The target is a bacterial DUF4279 domain-containing protein. Its binding site is a largely helical surface, edged by loops, that mixes hydrophobic and polar side chains.

Target sequence: MNAPVSAAELKEKLKKEKTIEVCGLAFRIRRVPLLFLGDETADFWSIARQGKDALAKRINELIANPKLPQFRRVLLYGVISPKICVGDEDKDAVPVDAILSEYSLAVGLYVEIINFTLDSITKET

The starting design is a 69-residue minibinder that lays three strands across this site.

Starting sequence: ESRLQRRLRRHAREAVRRAREFFGERVPGAEPAVVIIVPADLNPPTAFVFVIFENPEGEIFIRLYAYPL

Computed backbone of the complex, before any changes:
């Protein structure tokens, strides 16, 4: 189980951004800080080492009542292209509230950004 | 069993199927360990489903899916 990482695997882990498709539209996204998944500093995976039940309890606490500010932070930070902004003053950007008003777009982007974030997490040994 | 409960069970099964396909290509031997369904007050209401897989070494892998309710 301690085989050296392959070149392909390392390149995938080192990716800083990804192009995804949501609702037929292409977006460039990046990973978000783990604290966006909770109100504590990123100790998410150290809880996982305590066991599946501890991890499940933490996930339930984090997202039992997902809040609009969490969705906004993930979209604002996680979408690189097109540029997303608060408000509508920047005509070269998309207001985040315009995205949030479109369910399939908002949820699709959220899920893709979170999964990209989770896919890159390196477990401690 | 209510209509909601049947929908949640169906969503959980679909989420596990998708996660098995995803992890089967990437993490040999990973099997489902925990499925967490989290409702969200969106419009429409949404079930976020976290699927937790574990390999024989005890390493944990997570995928998230969303389904309207």
């Amino acid at each position: 189980m301690n085989a050296p990482v392959s070149a392909a695997e390392l390149k995938e882990k080192l990716k800083k951004e990804k192009t995804i498709e949501v609702c037929g539209l292409a977006f460039r996204i990046r990973r978000v800080p783990l604290l966006f998944l909770g109100d504590e500093t990123a100790d998410f995976w150290s809880i996982a080492r305590q066991g599946k039940d501890a991890l499940a309890k933490r996930i339930n606490e984090l997202i039992a009542n997902p809040k609009l500010p969490q969705f906004r932070r993930v979209l604002l930070y996680g979408v690189i292209s097109p540029k997303i902004c608060v408000g509508d003053e920047d005509k070269d950007a998309v207001p985040v509230d315009a995205i949030l008003s479109e369910y399939s777009l908002a949820v699709g982007l959220y899920v893709e950004i979170i999964n990209f974030t989770l896919d890159s997490i390196t477990k401690e040994t | 069993e209510s209509r909601l409960q049947r929908r949640l069970r169906r969503h959980a099964r679909e989420a596990v199927r998708r996660a098995r396909e995803f992890f089967g290509e990437r993490v040999p031997g990973a099997e489902p360990a925990v499925v967490i369904i989290v409702p969200a007050d969106l419009n429409p209401p949404t079930a976020f489903v976290f699927v937790i897989f574990e390999n024989p070494e005890g390493e944990i892998f997570i995928r998230l899916y969303a389904y309207p309710l």

All structures and outcomes here are computed predictions, not measurements. Each mutant is built on the running best and compared with it, and mutations always refer to the binder.

## Mutant 1: Thr46 and Ala66

What does p.Thr46Ser/p.Ala66Ile do? Thr46 hydrogen-bonds to and packs against target Tyr103, while Ala66 grazes target Val107 and Val111.

Result: The pair is predicted to be neutral and is not kept. Ser46 preserves the hydrogen bond, and Ile66 packs against target Val107, Tyr110 and Val111. Packing lost elsewhere, including binder Leu42 on target Tyr103, may offset that gain.

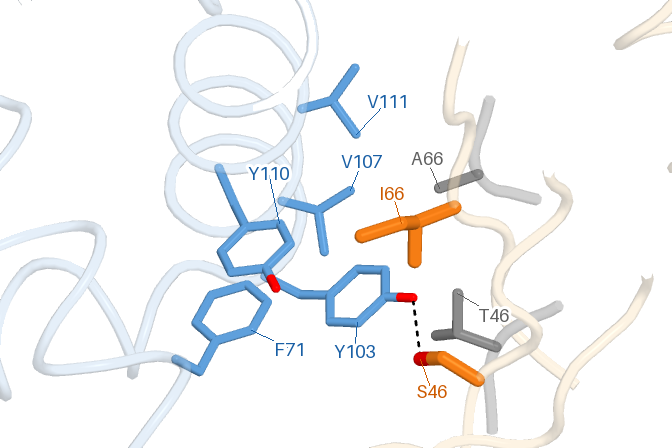
p.Thr46Ser/p.Ala66Ile near target Tyr103, Val107, Tyr110 and Val111, with old side chains gray, new ones orange and target residues blue. Throughout, dashed lines are the polar contacts of just the one model drawn; the text counts only contacts that most of the models share.

## Mutant 2: Leu64 and Pro68

How does p.Leu64Lys/p.Pro68Leu fare? Leu64 lies against target Val111 and Ile114, its backbone hydrogen-bonded to Asn115. Pro68 rests on target Tyr103.

Result: Predicted affinity falls sharply, and no reliable pose emerges. Lysine's charge probably suits that hydrophobic patch poorly, though Leu68 may contribute.

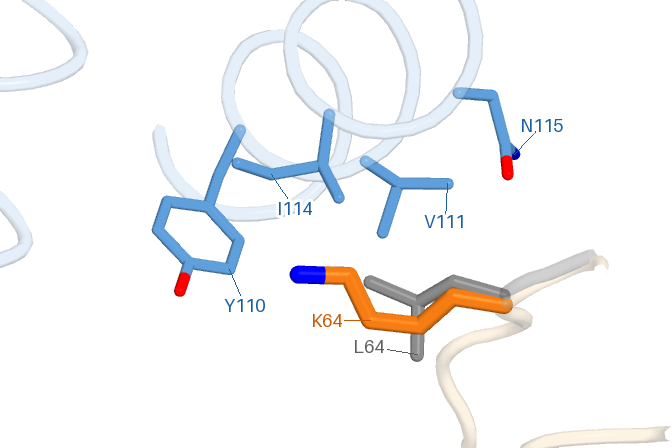
p.Leu64Lys laid onto the earlier pose, beside target Val111, Ile114 and Asn115.

## Mutant 3: Ile36 and Asn43

What about p.Ile36Met/p.Asn43Trp? Ile36 contacts target Ala56 and Ile59, and Asn43 brushes target Tyr103.

Result: The pair is computed to be unfavorable. Met36 extends to target Asn60, but Trp43 only skims Tyr103, and binder Leu42 loses its hold on that ring. The added bulk seems to buy little.

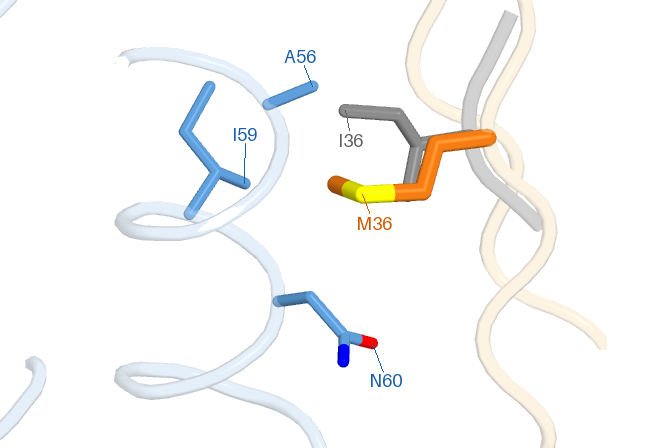
p.Ile36Met beside target Ala56, Ile59 and Asn60.

## Mutant 4: Val34 and Arg63

What follows from p.Val34Ala/p.Arg63Tyr? Val34 packs against target Lys52, and Arg63 against target Asn115.

Result: This mutant is predicted to diminish binding greatly. Ala34 makes no lasting contact, while Tyr63 still meets Asn115. Either lost packing or lost positive charge could be responsible.

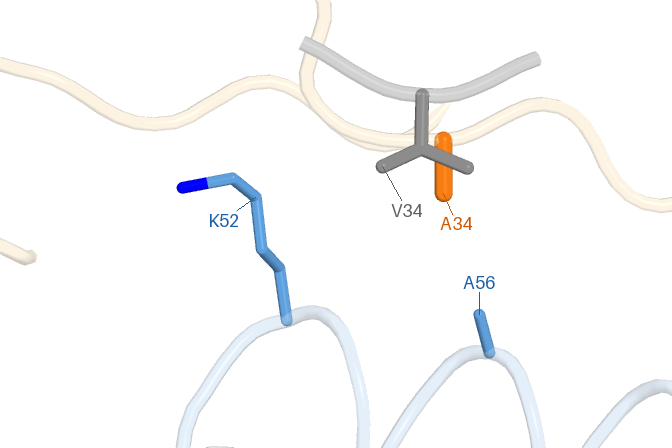
p.Val34Ala near target Lys52 and Ala56.

## Mutant 5: Glu54

What happens with p.Glu54Leu, at a residue that forms a salt bridge with target Lys52?

Result: Predicted affinity holds level, and the running best stands. Leu54 has no stable partner, but the pose shifts and binder Arg63 pairs with target Asp119, perhaps replacing the lost bridge.

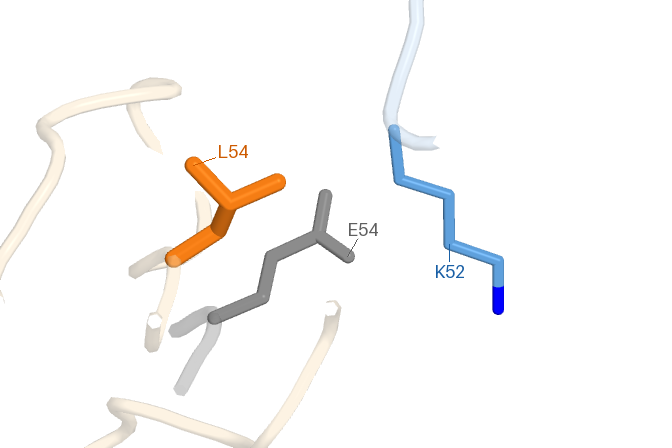
p.Glu54Leu near target Lys52.

## Mutant 6: Thr46 and Ile60

How does p.Thr46Phe/p.Ile60Glu compare? Thr46 hydrogen-bonds to target Tyr103, and Ile60 lightly touches target Trp45, Lys52, Leu55 and Lys123.

Result: It is predicted to be strongly deleterious, with no trustworthy pose. Phenylalanine replaces a hydroxyl with a bulky ring, and glutamate brings charge to a partly hydrophobic spot. Either might disrupt the fit.

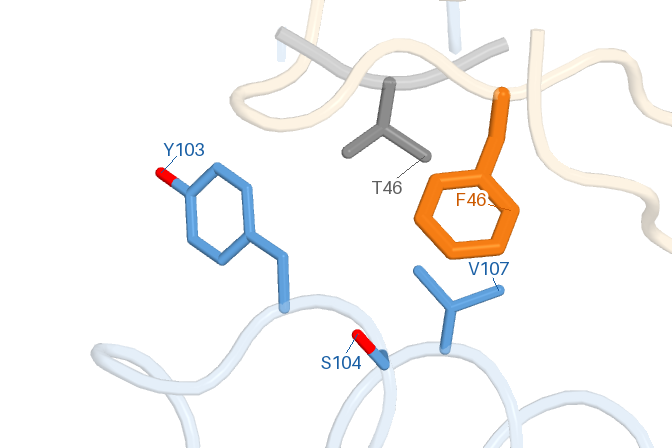
p.Thr46Phe beside target Tyr103, Ser104 and Val107.

## Mutant 7: Ile60

What does p.Ile60Phe make of that same loose contact with target Trp45, Lys52, Leu55 and Lys123?

Result: The mutation is predicted to be neutral and is set aside. Phe60 settles against target Ala48, Gly51, Lys52 and Leu55, while binder Ala33 leaves Lys52. There appears to be room for a ring, but no net reward.

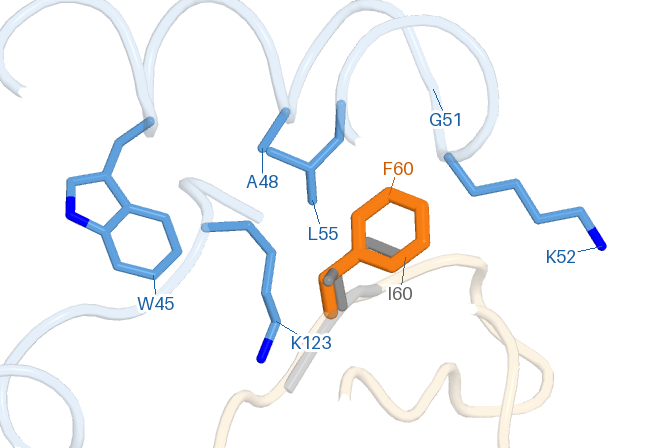
p.Ile60Phe among target Ala48, Gly51, Lys52 and Leu55.

## Mutant 8: Thr46 and Glu59

And p.Thr46Val/p.Glu59Asp? Thr46 offers its hydroxyl to target Tyr103, and Glu59 leans on target Lys123.

Result: The pair is computed to be highly unfavorable, leaving the pose uncertain. Valine has threonine's shape without its hydroxyl, so the missing hydrogen bond is a plausible cause, although Asp59 changes alongside it.

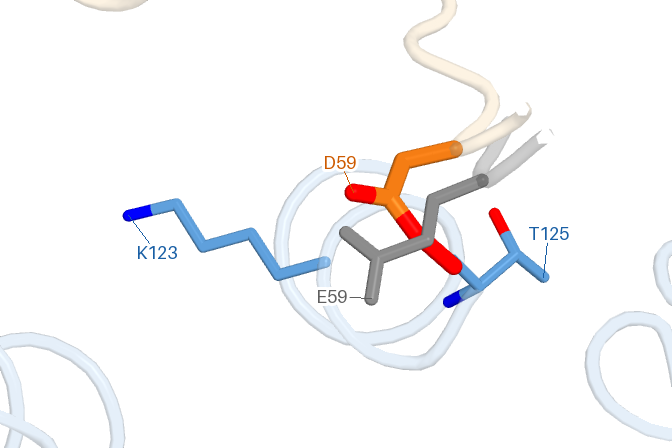
p.Glu59Asp near target Lys123 and Thr125.

## Mutant 9: Leu42

What is the effect of p.Leu42Val, in a loop where the leucine packs against target Phe71 and Tyr103?

Result: Predicted affinity falls steeply, and no dependable pose remains. This mutation acts alone, so the position clearly matters to the prediction. Valine may be too short to reach the rings, or its branching may distort the loop.

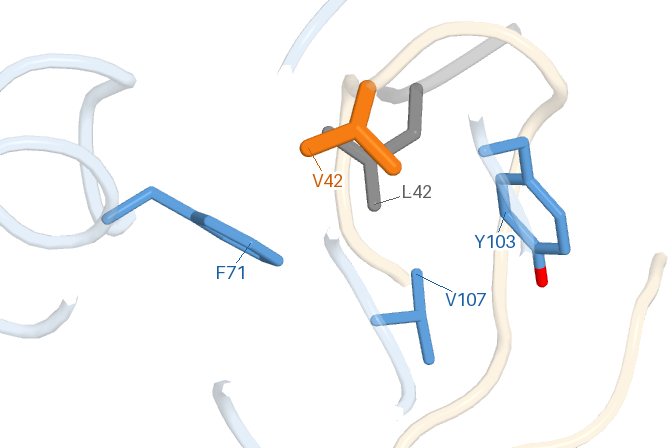
p.Leu42Val near target Phe71, Tyr103 and Val107.

## Mutant 10: Phe50 and Glu59

Where does p.Phe50Pro/p.Glu59Gln lead? Phe50 covers target Ile59 and Ile63, and binder Glu59 meets target Lys123.

Result: The mutant is predicted to be severely deleterious and yields no convincing pose. Proline is the likelier cause, since it removes both the ring and a backbone NH from the middle strand, but Gln59 cannot be ruled out.

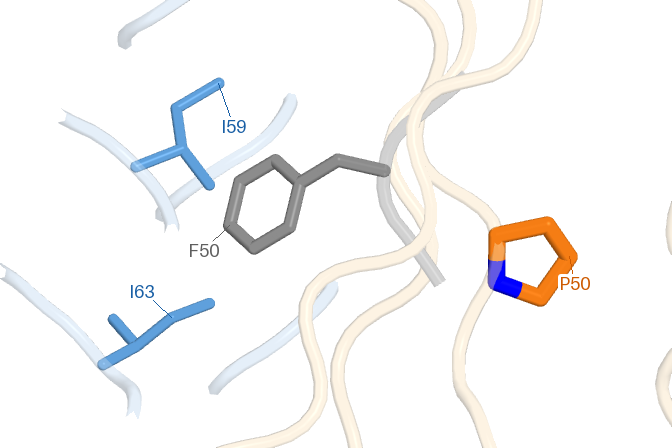
p.Phe50Pro laid onto the earlier pose, beside target Ile59 and Ile63.

## Mutant 11: Phe22

What comes of p.Phe22Tyr, in the binder's helix, where the ring just grazes target Asp119?

Result: It is predicted to boost binding and becomes the running best. Tyr22 makes no persistent target contact, so the effect is probably indirect. Binder Val35 now packs against target Ala56, Ile59 and Asn60, while binder Val34 and Ile36 give up contacts and the Glu54 salt bridge goes. The first strand seems to sit differently.

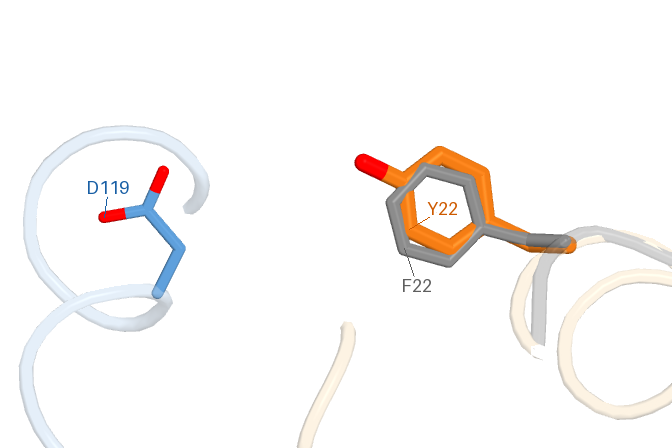
p.Phe22Tyr near target Asp119.

## Mutant 12: Asp41

How does the design respond to p.Asp41Ser, at a loop residue resting against target Lys67?

Result: Predicted affinity falls. Ser41 has no regular partner, and binder Val35 loses its new packing, although the Glu54 salt bridge returns. Aspartate may help position the loop beside the positive lysine.

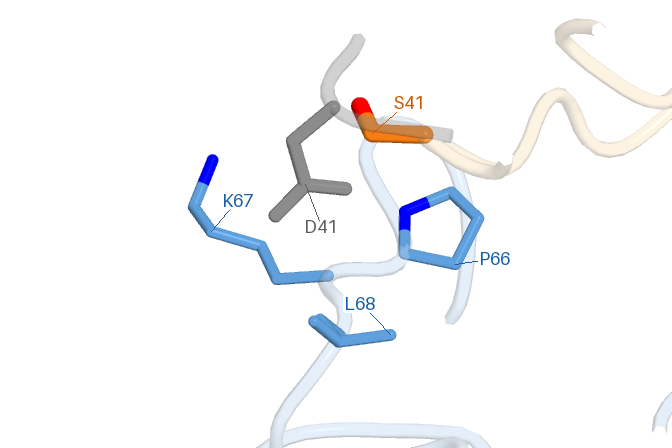
p.Asp41Ser near target Pro66, Lys67 and Leu68.

## Mutant 13: Pro39 and Glu59

What does p.Pro39Val/p.Glu59Asp bring? Pro39 touches target Pro66, and Glu59 now sits near the like charge of target Glu124.

Result: The pair is predicted to be neutral and is not carried forward. Val39 retains Pro66, Asp59 meets target Lys123, and the third strand gains backbone hydrogen bonds. Asp59 being tolerated here points toward Val46 as the problem in mutant 8, though the backgrounds differ.

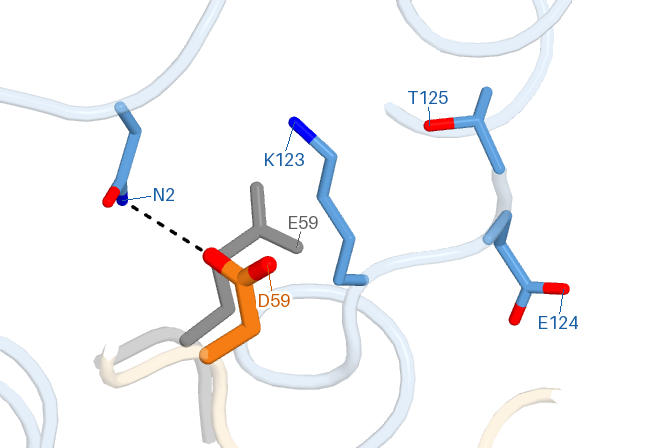
p.Glu59Asp near target Lys123, Glu124 and Thr125.

## Mutant 14: Glu31

What happens with p.Glu31Arg, at a loop residue joined to target Lys52 by a backbone hydrogen bond?

Result: The charge reversal is computed to be unfavorable. Arg31 holds no contact, the pose shifts, and binder Val35 again loses its packing. Repulsion from Lys52 is one possible reason.

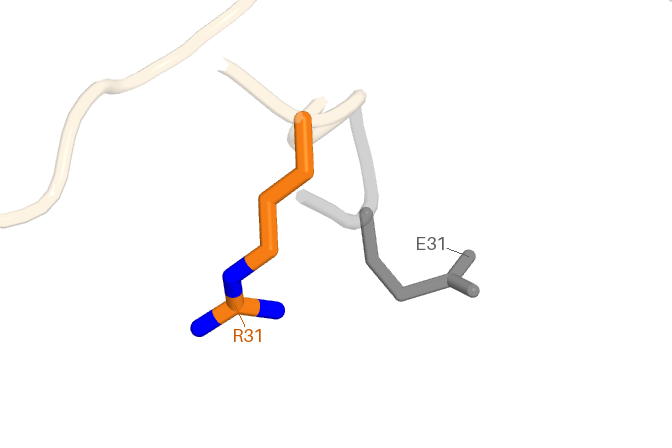
p.Glu31Arg with the old binder laid onto the new pose, and no target residue near enough to draw.

## Mutant 15: Gln5 and Glu57

How about p.Gln5Glu/p.Glu57Asp? Gln5 has no consistent target contact, and Glu57 packs against target Met1.

Result: The pair is predicted to diminish binding markedly. Glu5 stays off the interface, Asp57 hydrogen-bonds to target Asn2, and binder Val35 loses its packing once more. The local contacts do not explain so large a drop.

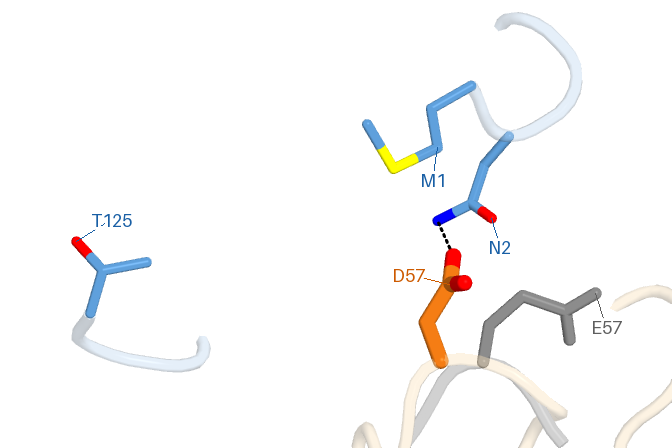
p.Glu57Asp near target Met1 and Asn2.

## Mutant 16: Pro28 and Pro39

What does p.Pro28Glu/p.Pro39Phe change? Pro28 has no lasting target partner, and Pro39 touches target Pro66.

Result: This mutant is predicted to be beneficial and becomes the running best. Phe39 spreads across target Pro66, Lys67, Leu68 and Phe71, and binder Ile62 gains contacts with target Ile121 and Thr122. The ring plausibly fills space that proline and valine cannot. Glu28 stays off the interface, but its share of the gain is unknown.

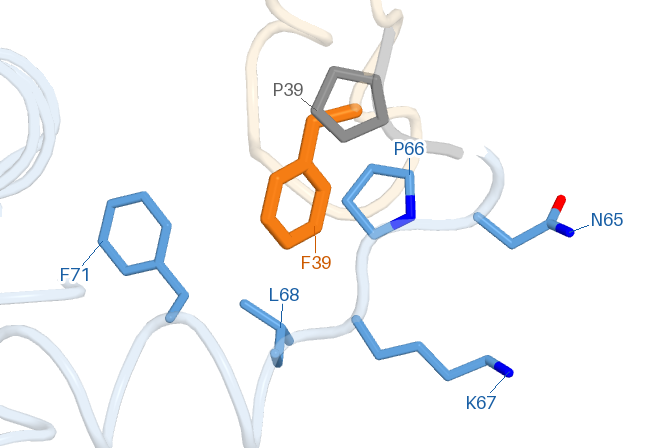
p.Pro39Phe beside target Pro66, Lys67, Leu68 and Phe71.

## Mutant 17: Phe23 and Phe61

How does p.Phe23Tyr/p.Phe61Met fare? Phe23 skims target Thr122, and Phe61 packs against it.

Result: Predicted affinity is essentially unchanged, so the running best stays. Neither new residue keeps a target contact, and binder Ile62 loses its backbone hydrogen bond to Thr122, suggesting that this edge is forgiving.

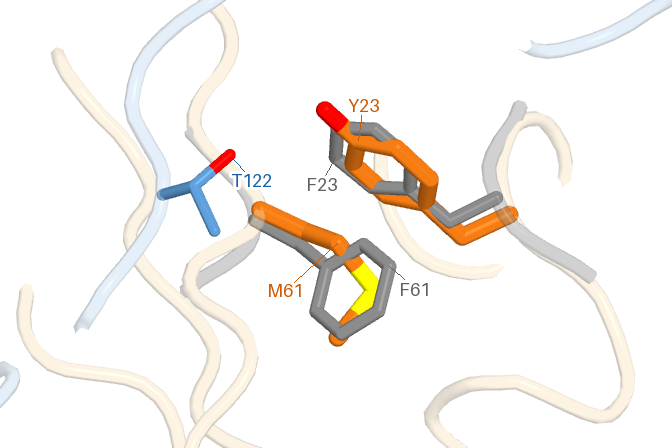
p.Phe23Tyr/p.Phe61Met near target Thr122.

## What the predictions favor

The overall best is mutant 16, which carries p.Phe22Tyr/p.Pro28Glu/p.Pro39Phe. Its predicted binding is far better than the starting design's, and its interface is modelled with confidence.

Final sequence: ESRLQRRLRRHAREAVRRAREYFGERVEGAEPAVVIIVFADLNPPTAFVFVIFENPEGEIFIRLYAYPL

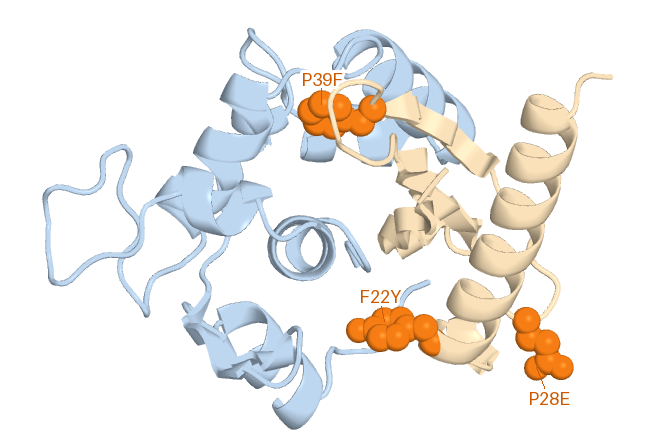
The final complex, with the target pale blue, the binder pale orange and side chains that differ from the start as orange spheres.

The predictions favor hydrophobic side chains along the binder's strands: Phe48 against target Val107 and Tyr110, Phe50 against target Ile59, Ile63 and Leu118, and Leu64 against target Val111 and Ile114. Around target Phe71, they favor leucine at binder position 42 and apparently an aromatic ring at 39. Binder position 46 seems to need a small hydroxyl-bearing side chain for target Tyr103.

Acidic residues at binder positions 31 and 41, near target lysines, are worth keeping. So is Tyr22, which may help seat binder Val35 on target Ala56 and Asn60.

The predictions argue against shortening binder Leu42 and, less certainly because those mutations came in pairs, against charge at 64, proline at 50 or losing the hydroxyl at 46. Extra contacts alone, as with binder Phe60 or Ile66, do not guarantee better predicted binding.